User: The target is the antibiotic biosynthesis monooxygenase of Apibacter adventoris.

Target sequence: MTELKIIATLIIKNGYNREFEEILHFIADESRKESGNISYEIHQDIKNPLKFLILETWKSQEAINEHNLTLHFKKFTDSIKNKIDMLQIDIIKKIY

Starting antibody Fv: VH: EVQLLESGGDLIQPGGSLRLSCAASGVNMSTKTFSWVRQAPGKGLEWVSIISKDDITQYADSVKGRFTISRDNSKNTLYLQMHSLRAEDTAVYYCARVNNPGRLDVWGKGTTVTVSS VL: DIVMTQSPSFLSASVGDRVTITCRASQGFFNNLAWYQQKPGKAPKLLIQALEEKPSGVPSRFSGSGSGTEFTLTISSLQPEDFATYYCQQYFFIPYTFGQGTKVEIK

Expert: Structures and binding effects alike are computed rather than measured, and reflect how a predictive model rates each interface.

User: Number each chain sequentially, with H: for heavy, L: for light and no prefix for the target. What do H:S52H and H:N100R do in round one?

Expert: Predicted binding is reduced. Originally, H:S52 in CDR-H2 grazes E66 and L69, and H:N100 in CDR-H3 grazes Q61 and N65. The variant cannot be placed reliably, so its contacts offer no explanation. The starting design remains the baseline.

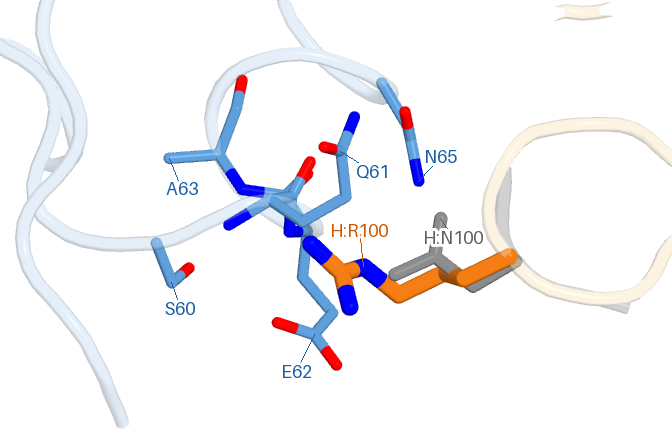
H:N100R laid onto the earlier pose near S60, Q61, E62, A63 and N65, with the old side chain gray, the new orange and the target blue. Each close-up shows one of several predicted models, with close polar atoms joined by dashes; a bond that most other predictions lack is treated as absent in the text.

User: What about L:P95F in CDR-L3?

Expert: Computed binding goes down, and the substitution is dropped. The proline only brushes K74, and the variant's pose is uncertain. Proline may help shape this loop.

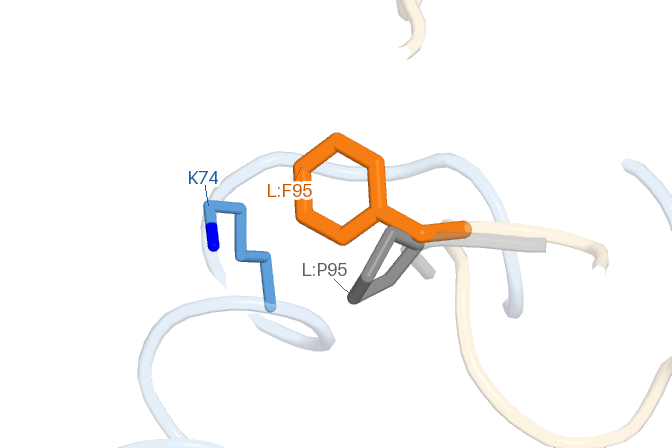
L:P95F beside K74.

User: And H:S52I with L:F92L?

Expert: This variant is predicted to bind more weakly and is set aside. L:F92 lies against F73 and I89, its backbone hydrogen-bonding to N68, while H:S52 makes little contact. Leucine offers less packing surface, but there is no dependable new pose, and either substitution could be responsible.

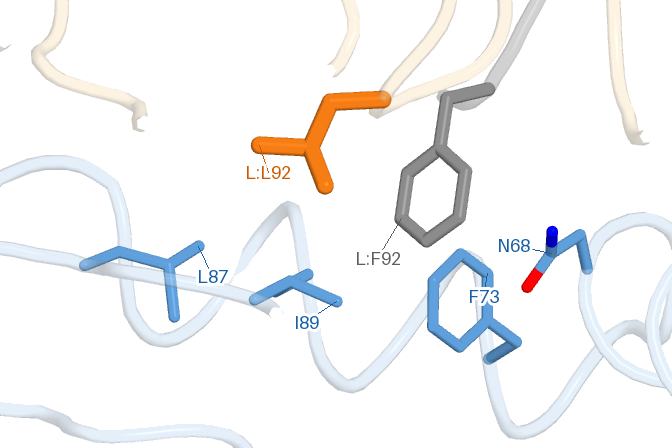
L:F92L with N68, F73, L87 and I89.

User: How do H:I56A and L:F93W fare?

Expert: They give a poorer predicted binder, so the baseline stands. H:I56 rests on L69 and T70, and L:F93 on F73, T77 and L87. Shrinking one and enlarging the other could upset that fit, though the new arrangement is unclear.

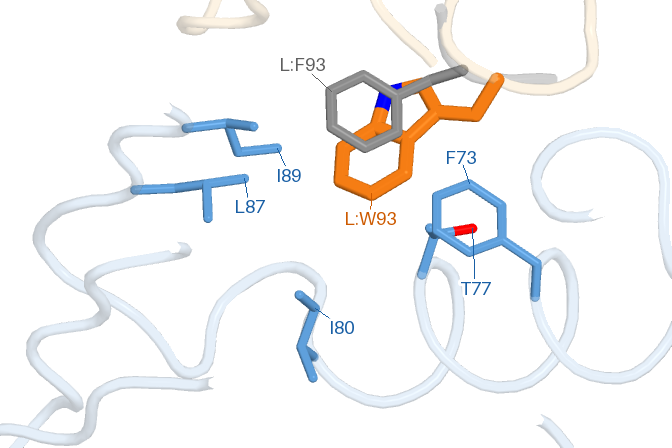
L:F93W with F73, T77, I80, L87 and I89.

User: What happens with H:T33F and H:D54S?

Expert: Predicted binding is improved, making this the baseline. In CDR-H1, threonine only skims E66 and L69, whereas H:F33 packs against both and N65. H:S54 replaces a negative charge near E66 with side-chain and backbone hydrogen bonds to it, and H:K53 gains a salt bridge to E62. Fuller packing and relief of repulsion are both plausible causes.

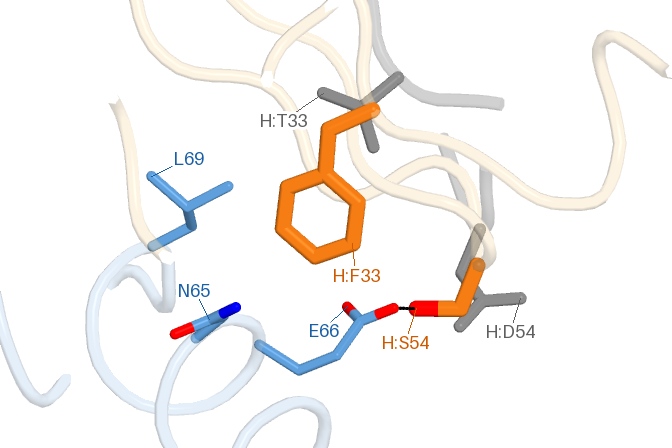
H:T33F and H:D54S with N65, E66 and L69.

User: And H:S54R with H:I56H?

Expert: Predicted binding is essentially unchanged, and neither is kept. H:R54 retains the backbone bond to E66 but trades serine's side-chain bond for packing. H:H56 still touches L69 and T70, and both it and the H:K53 backbone gain hydrogen bonds to E66. These exchanges may cancel out.

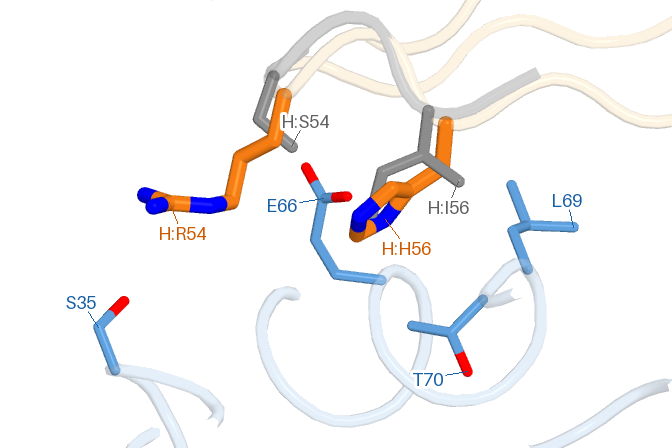
H:S54R and H:I56H with S35, E66, L69 and T70.

User: What does H:G102M do in CDR-H3?

Expert: It is predicted to boost binding and joins the baseline. Glycine makes no lasting contact, while methionine reaches N65 and L69, probably filling space against the helix with its flexible, nonpolar side chain. Backbone hydrogen bonds also appear from H:K53 to E66 and H:P101 to N65.

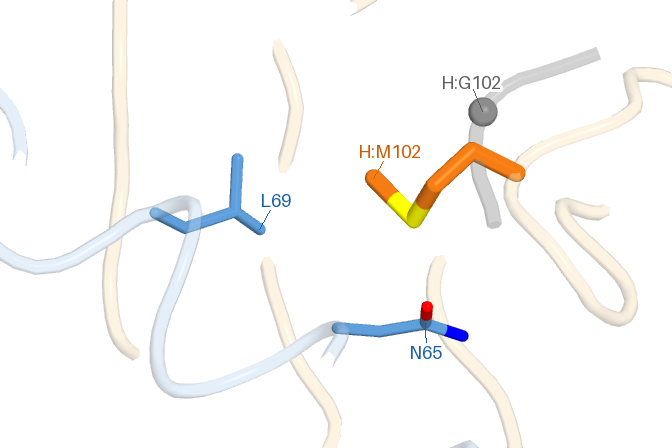
H:G102M with N65 and L69.

User: How about H:K53T with L:F93V?

Expert: Computed binding goes up, and both carry forward. H:T53 loses lysine's E62 salt bridge and backbone bond to E66. L:V93 meets F73, K74 and T77, where the baseline's phenylalanine meets only T77, and L:D1 gains a salt bridge to K74. H:S52 and H:I56 settle against E66, the latter leaving L69 and T70, while L:F92 leaves I89. Compact valine may suit this helical surface, but its effect is not isolated.

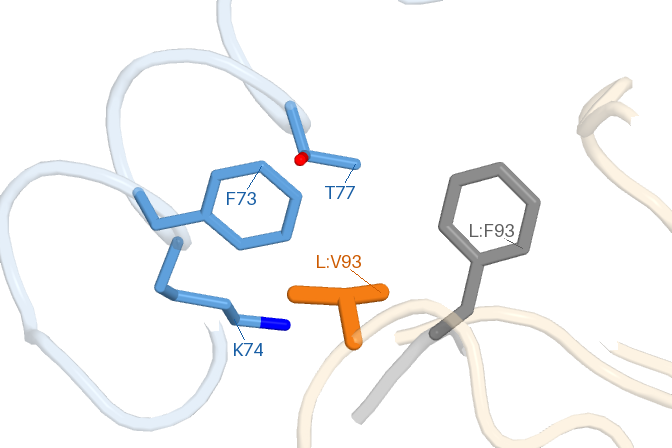
L:F93V with F73, K74 and T77.

User: What comes of H:N100L with L:F92W?

Expert: The pair is predicted to diminish binding and is not adopted. Leucine keeps asparagine's Q61 contact but loses its hydrogen bond to N65, a possible cause. Tryptophan covers F73, T77 and L87 just as phenylalanine does, and H:F33 adds contact with E62.

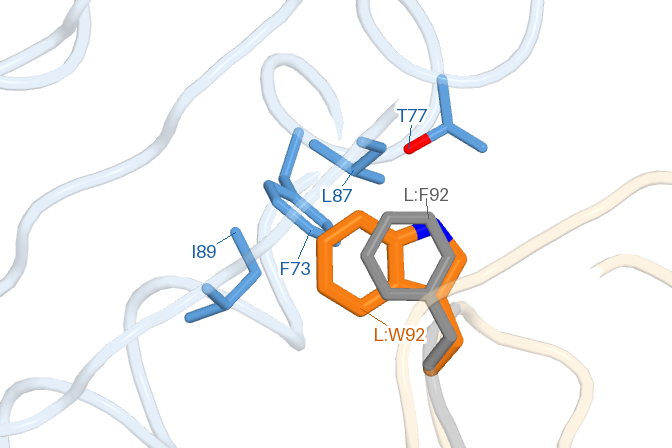
L:F92W with F73, T77, L87 and I89.

User: And a round combining H:Q58S, L:F92W and L:Y96L?

Expert: This design is predicted to bind more tightly and becomes the baseline. L:W92 keeps phenylalanine's packing partners and adds a backbone hydrogen bond to N68. H:S58 gives up glutamine's bond to the L69 backbone, and L:L96 loses tyrosine's contact with L69. Meanwhile, L:I94 reaches L69 and H:F33 reaches E62, though backbone bonds to E66, N65 and K74 disappear. These mixed changes do not clearly explain the gain.

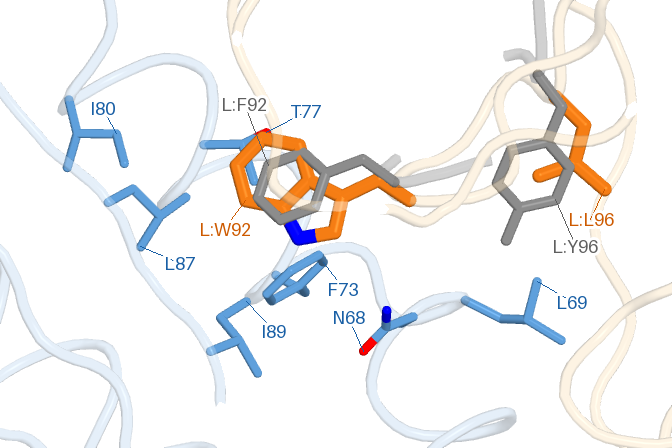
L:F92W and L:Y96L with N68, L69, F73, T77 and L87.

User: What about H:M29V with H:N100L?

Expert: Computed binding goes down sharply, leaving the baseline in place. Neither H:M29 nor H:V29 steadily touches the target. H:N100 now hydrogen-bonds to both E62 and N65, whereas leucine merely rests against them and Q61. L:W92 trades its N68 bond for I89 contact, and H:S54 regains its backbone bond to E66.

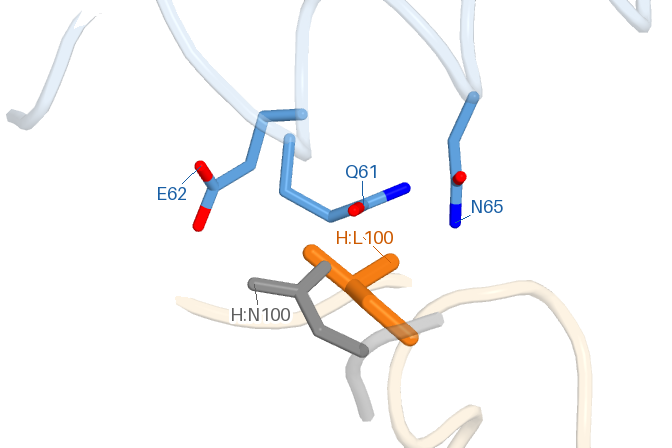
H:N100L with Q61, E62 and N65.

User: And H:N100L alone?

Expert: It makes a far poorer predicted binder and is rejected. Leucine retains only the Q61 contact, and the same shifts occur at L:W92 and H:S54. This substitution therefore suffices for a large loss, probably because a hydrocarbon cannot replace the amide's hydrogen bonds to E62 and N65.

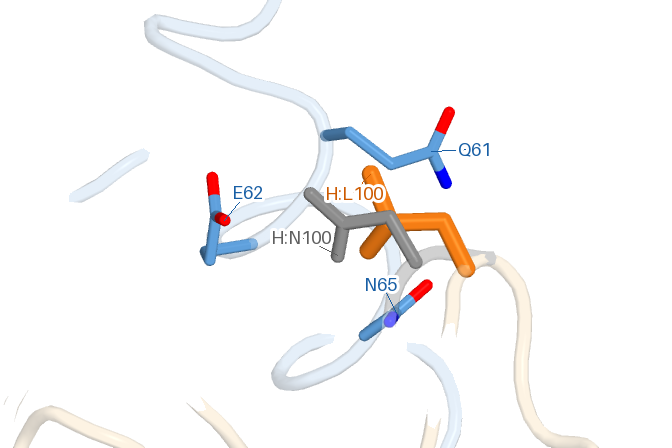
H:N100L beside Q61, E62 and N65.

User: How does H:I56V with H:N100L fare?

Expert: Predicted binding is greatly reduced, so neither stays. Leucine again lacks both hydrogen bonds, and the shorter H:V56 only grazes E66, where isoleucine packs against it. L:W92 swaps its N68 bond for I89 contact and L:V93 leaves T77, although H:P101 regains its bond to N65.

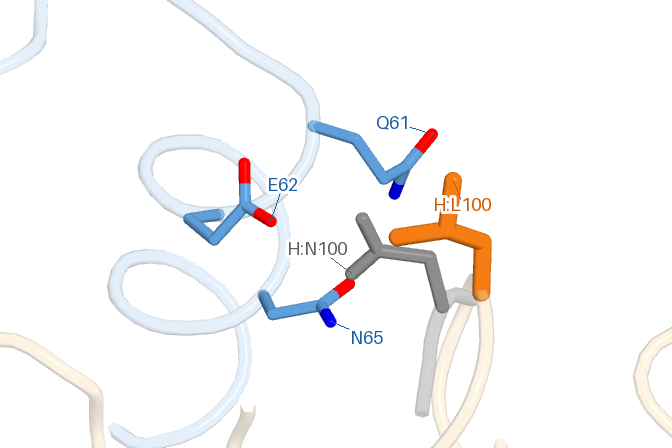
H:N100L near Q61, E62 and N65.

User: What does L:K54R do in CDR-L2?

Expert: Computed binding stays about level, and the baseline keeps lysine. Both side chains are positive and neither steadily contacts the target, which likely explains the result.

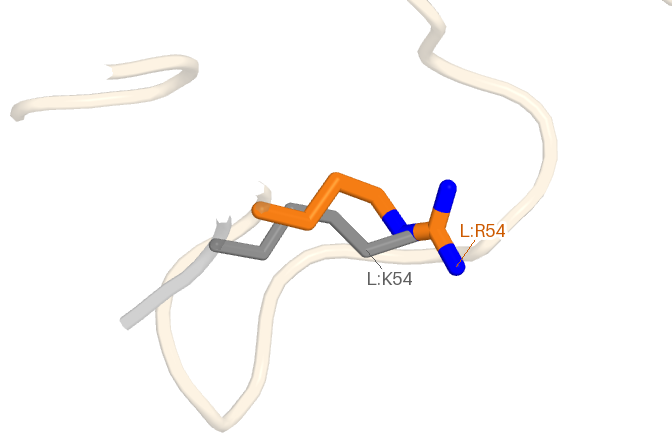
L:K54R, with no target residue close enough to draw.

User: And H:N100L with L:P55M and L:I94G?

Expert: The variant is predicted to bind much more weakly and is discarded. H:L100 touches Q61 and E62 without asparagine's hydrogen bonds. L:G94 exchanges isoleucine's L69 packing for a backbone-to-backbone bond with N68, while neither L:P55 nor L:M55 engages the target. H:S58 gains contact with L69, and H:P101 bonds to N65. H:N100L could account for the loss by itself.

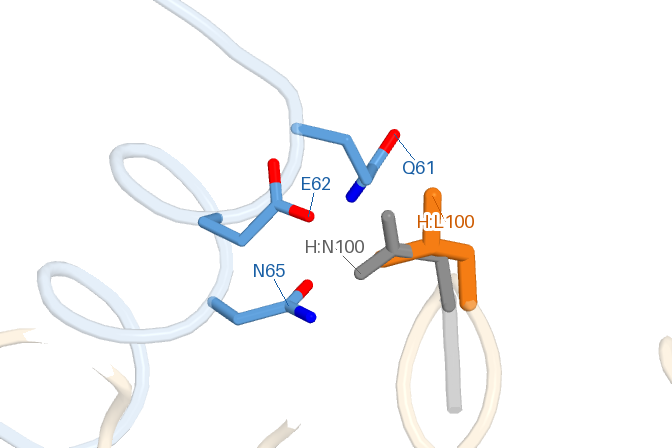
H:N100L alongside Q61, E62 and N65.

User: Which design is best overall, and what does this target want?

Expert: The round-ten design is a far better predicted binder than the start, with a confidently modelled interface. It carries H:T33F, H:K53T, H:D54S, H:Q58S, H:G102M, L:F92W, L:F93V and L:Y96L.

Final sequence: VH: EVQLLESGGDLIQPGGSLRLSCAASGVNMSTKFFSWVRQAPGKGLEWVSIISTSDITSYADSVKGRFTISRDNSKNTLYLQMHSLRAEDTAVYYCARVNNPMRLDVWGKGTTVTVSS VL: DIVMTQSPSFLSASVGDRVTITCRASQGFFNNLAWYQQKPGKAPKLLIQALEEKPSGVPSRFSGSGSGTEFTLTISSLQPEDFATYYCQQYWVIPLTFGQGTKVEIK

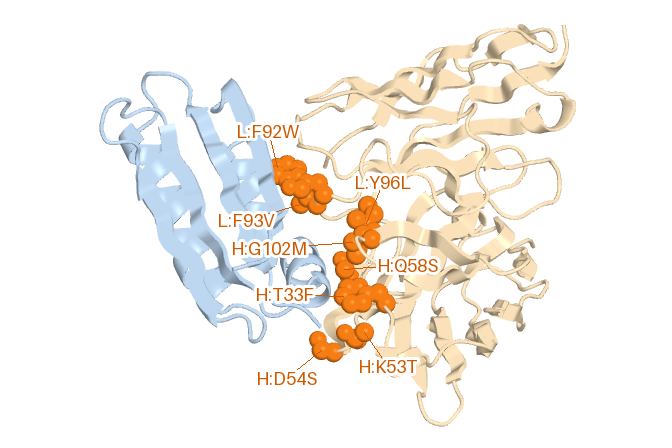
The final complex, with the target pale blue, the binder pale orange and side chains that differ from the start as orange spheres.

The predictions favor nonpolar cover around L69, supplied by H:F33, H:I50, H:M102 and L:I94. Aromatic L:W92 and compact L:V93 cover F73 and T77, while L:F30 lies against Q88 and I89. Polar partners complete the fit: the H:N100 amide for E62 and N65, small hydroxyls at H:S52 and H:S54 for E66, and acidic L:D1 for K74. Of these, only H:M102 and H:N100 are supported by single substitutions.

Above all, the predictions argue against replacing H:N100 with leucine. They also favor keeping L:P95 over phenylalanine and, less certainly, avoiding a negative charge beside E66.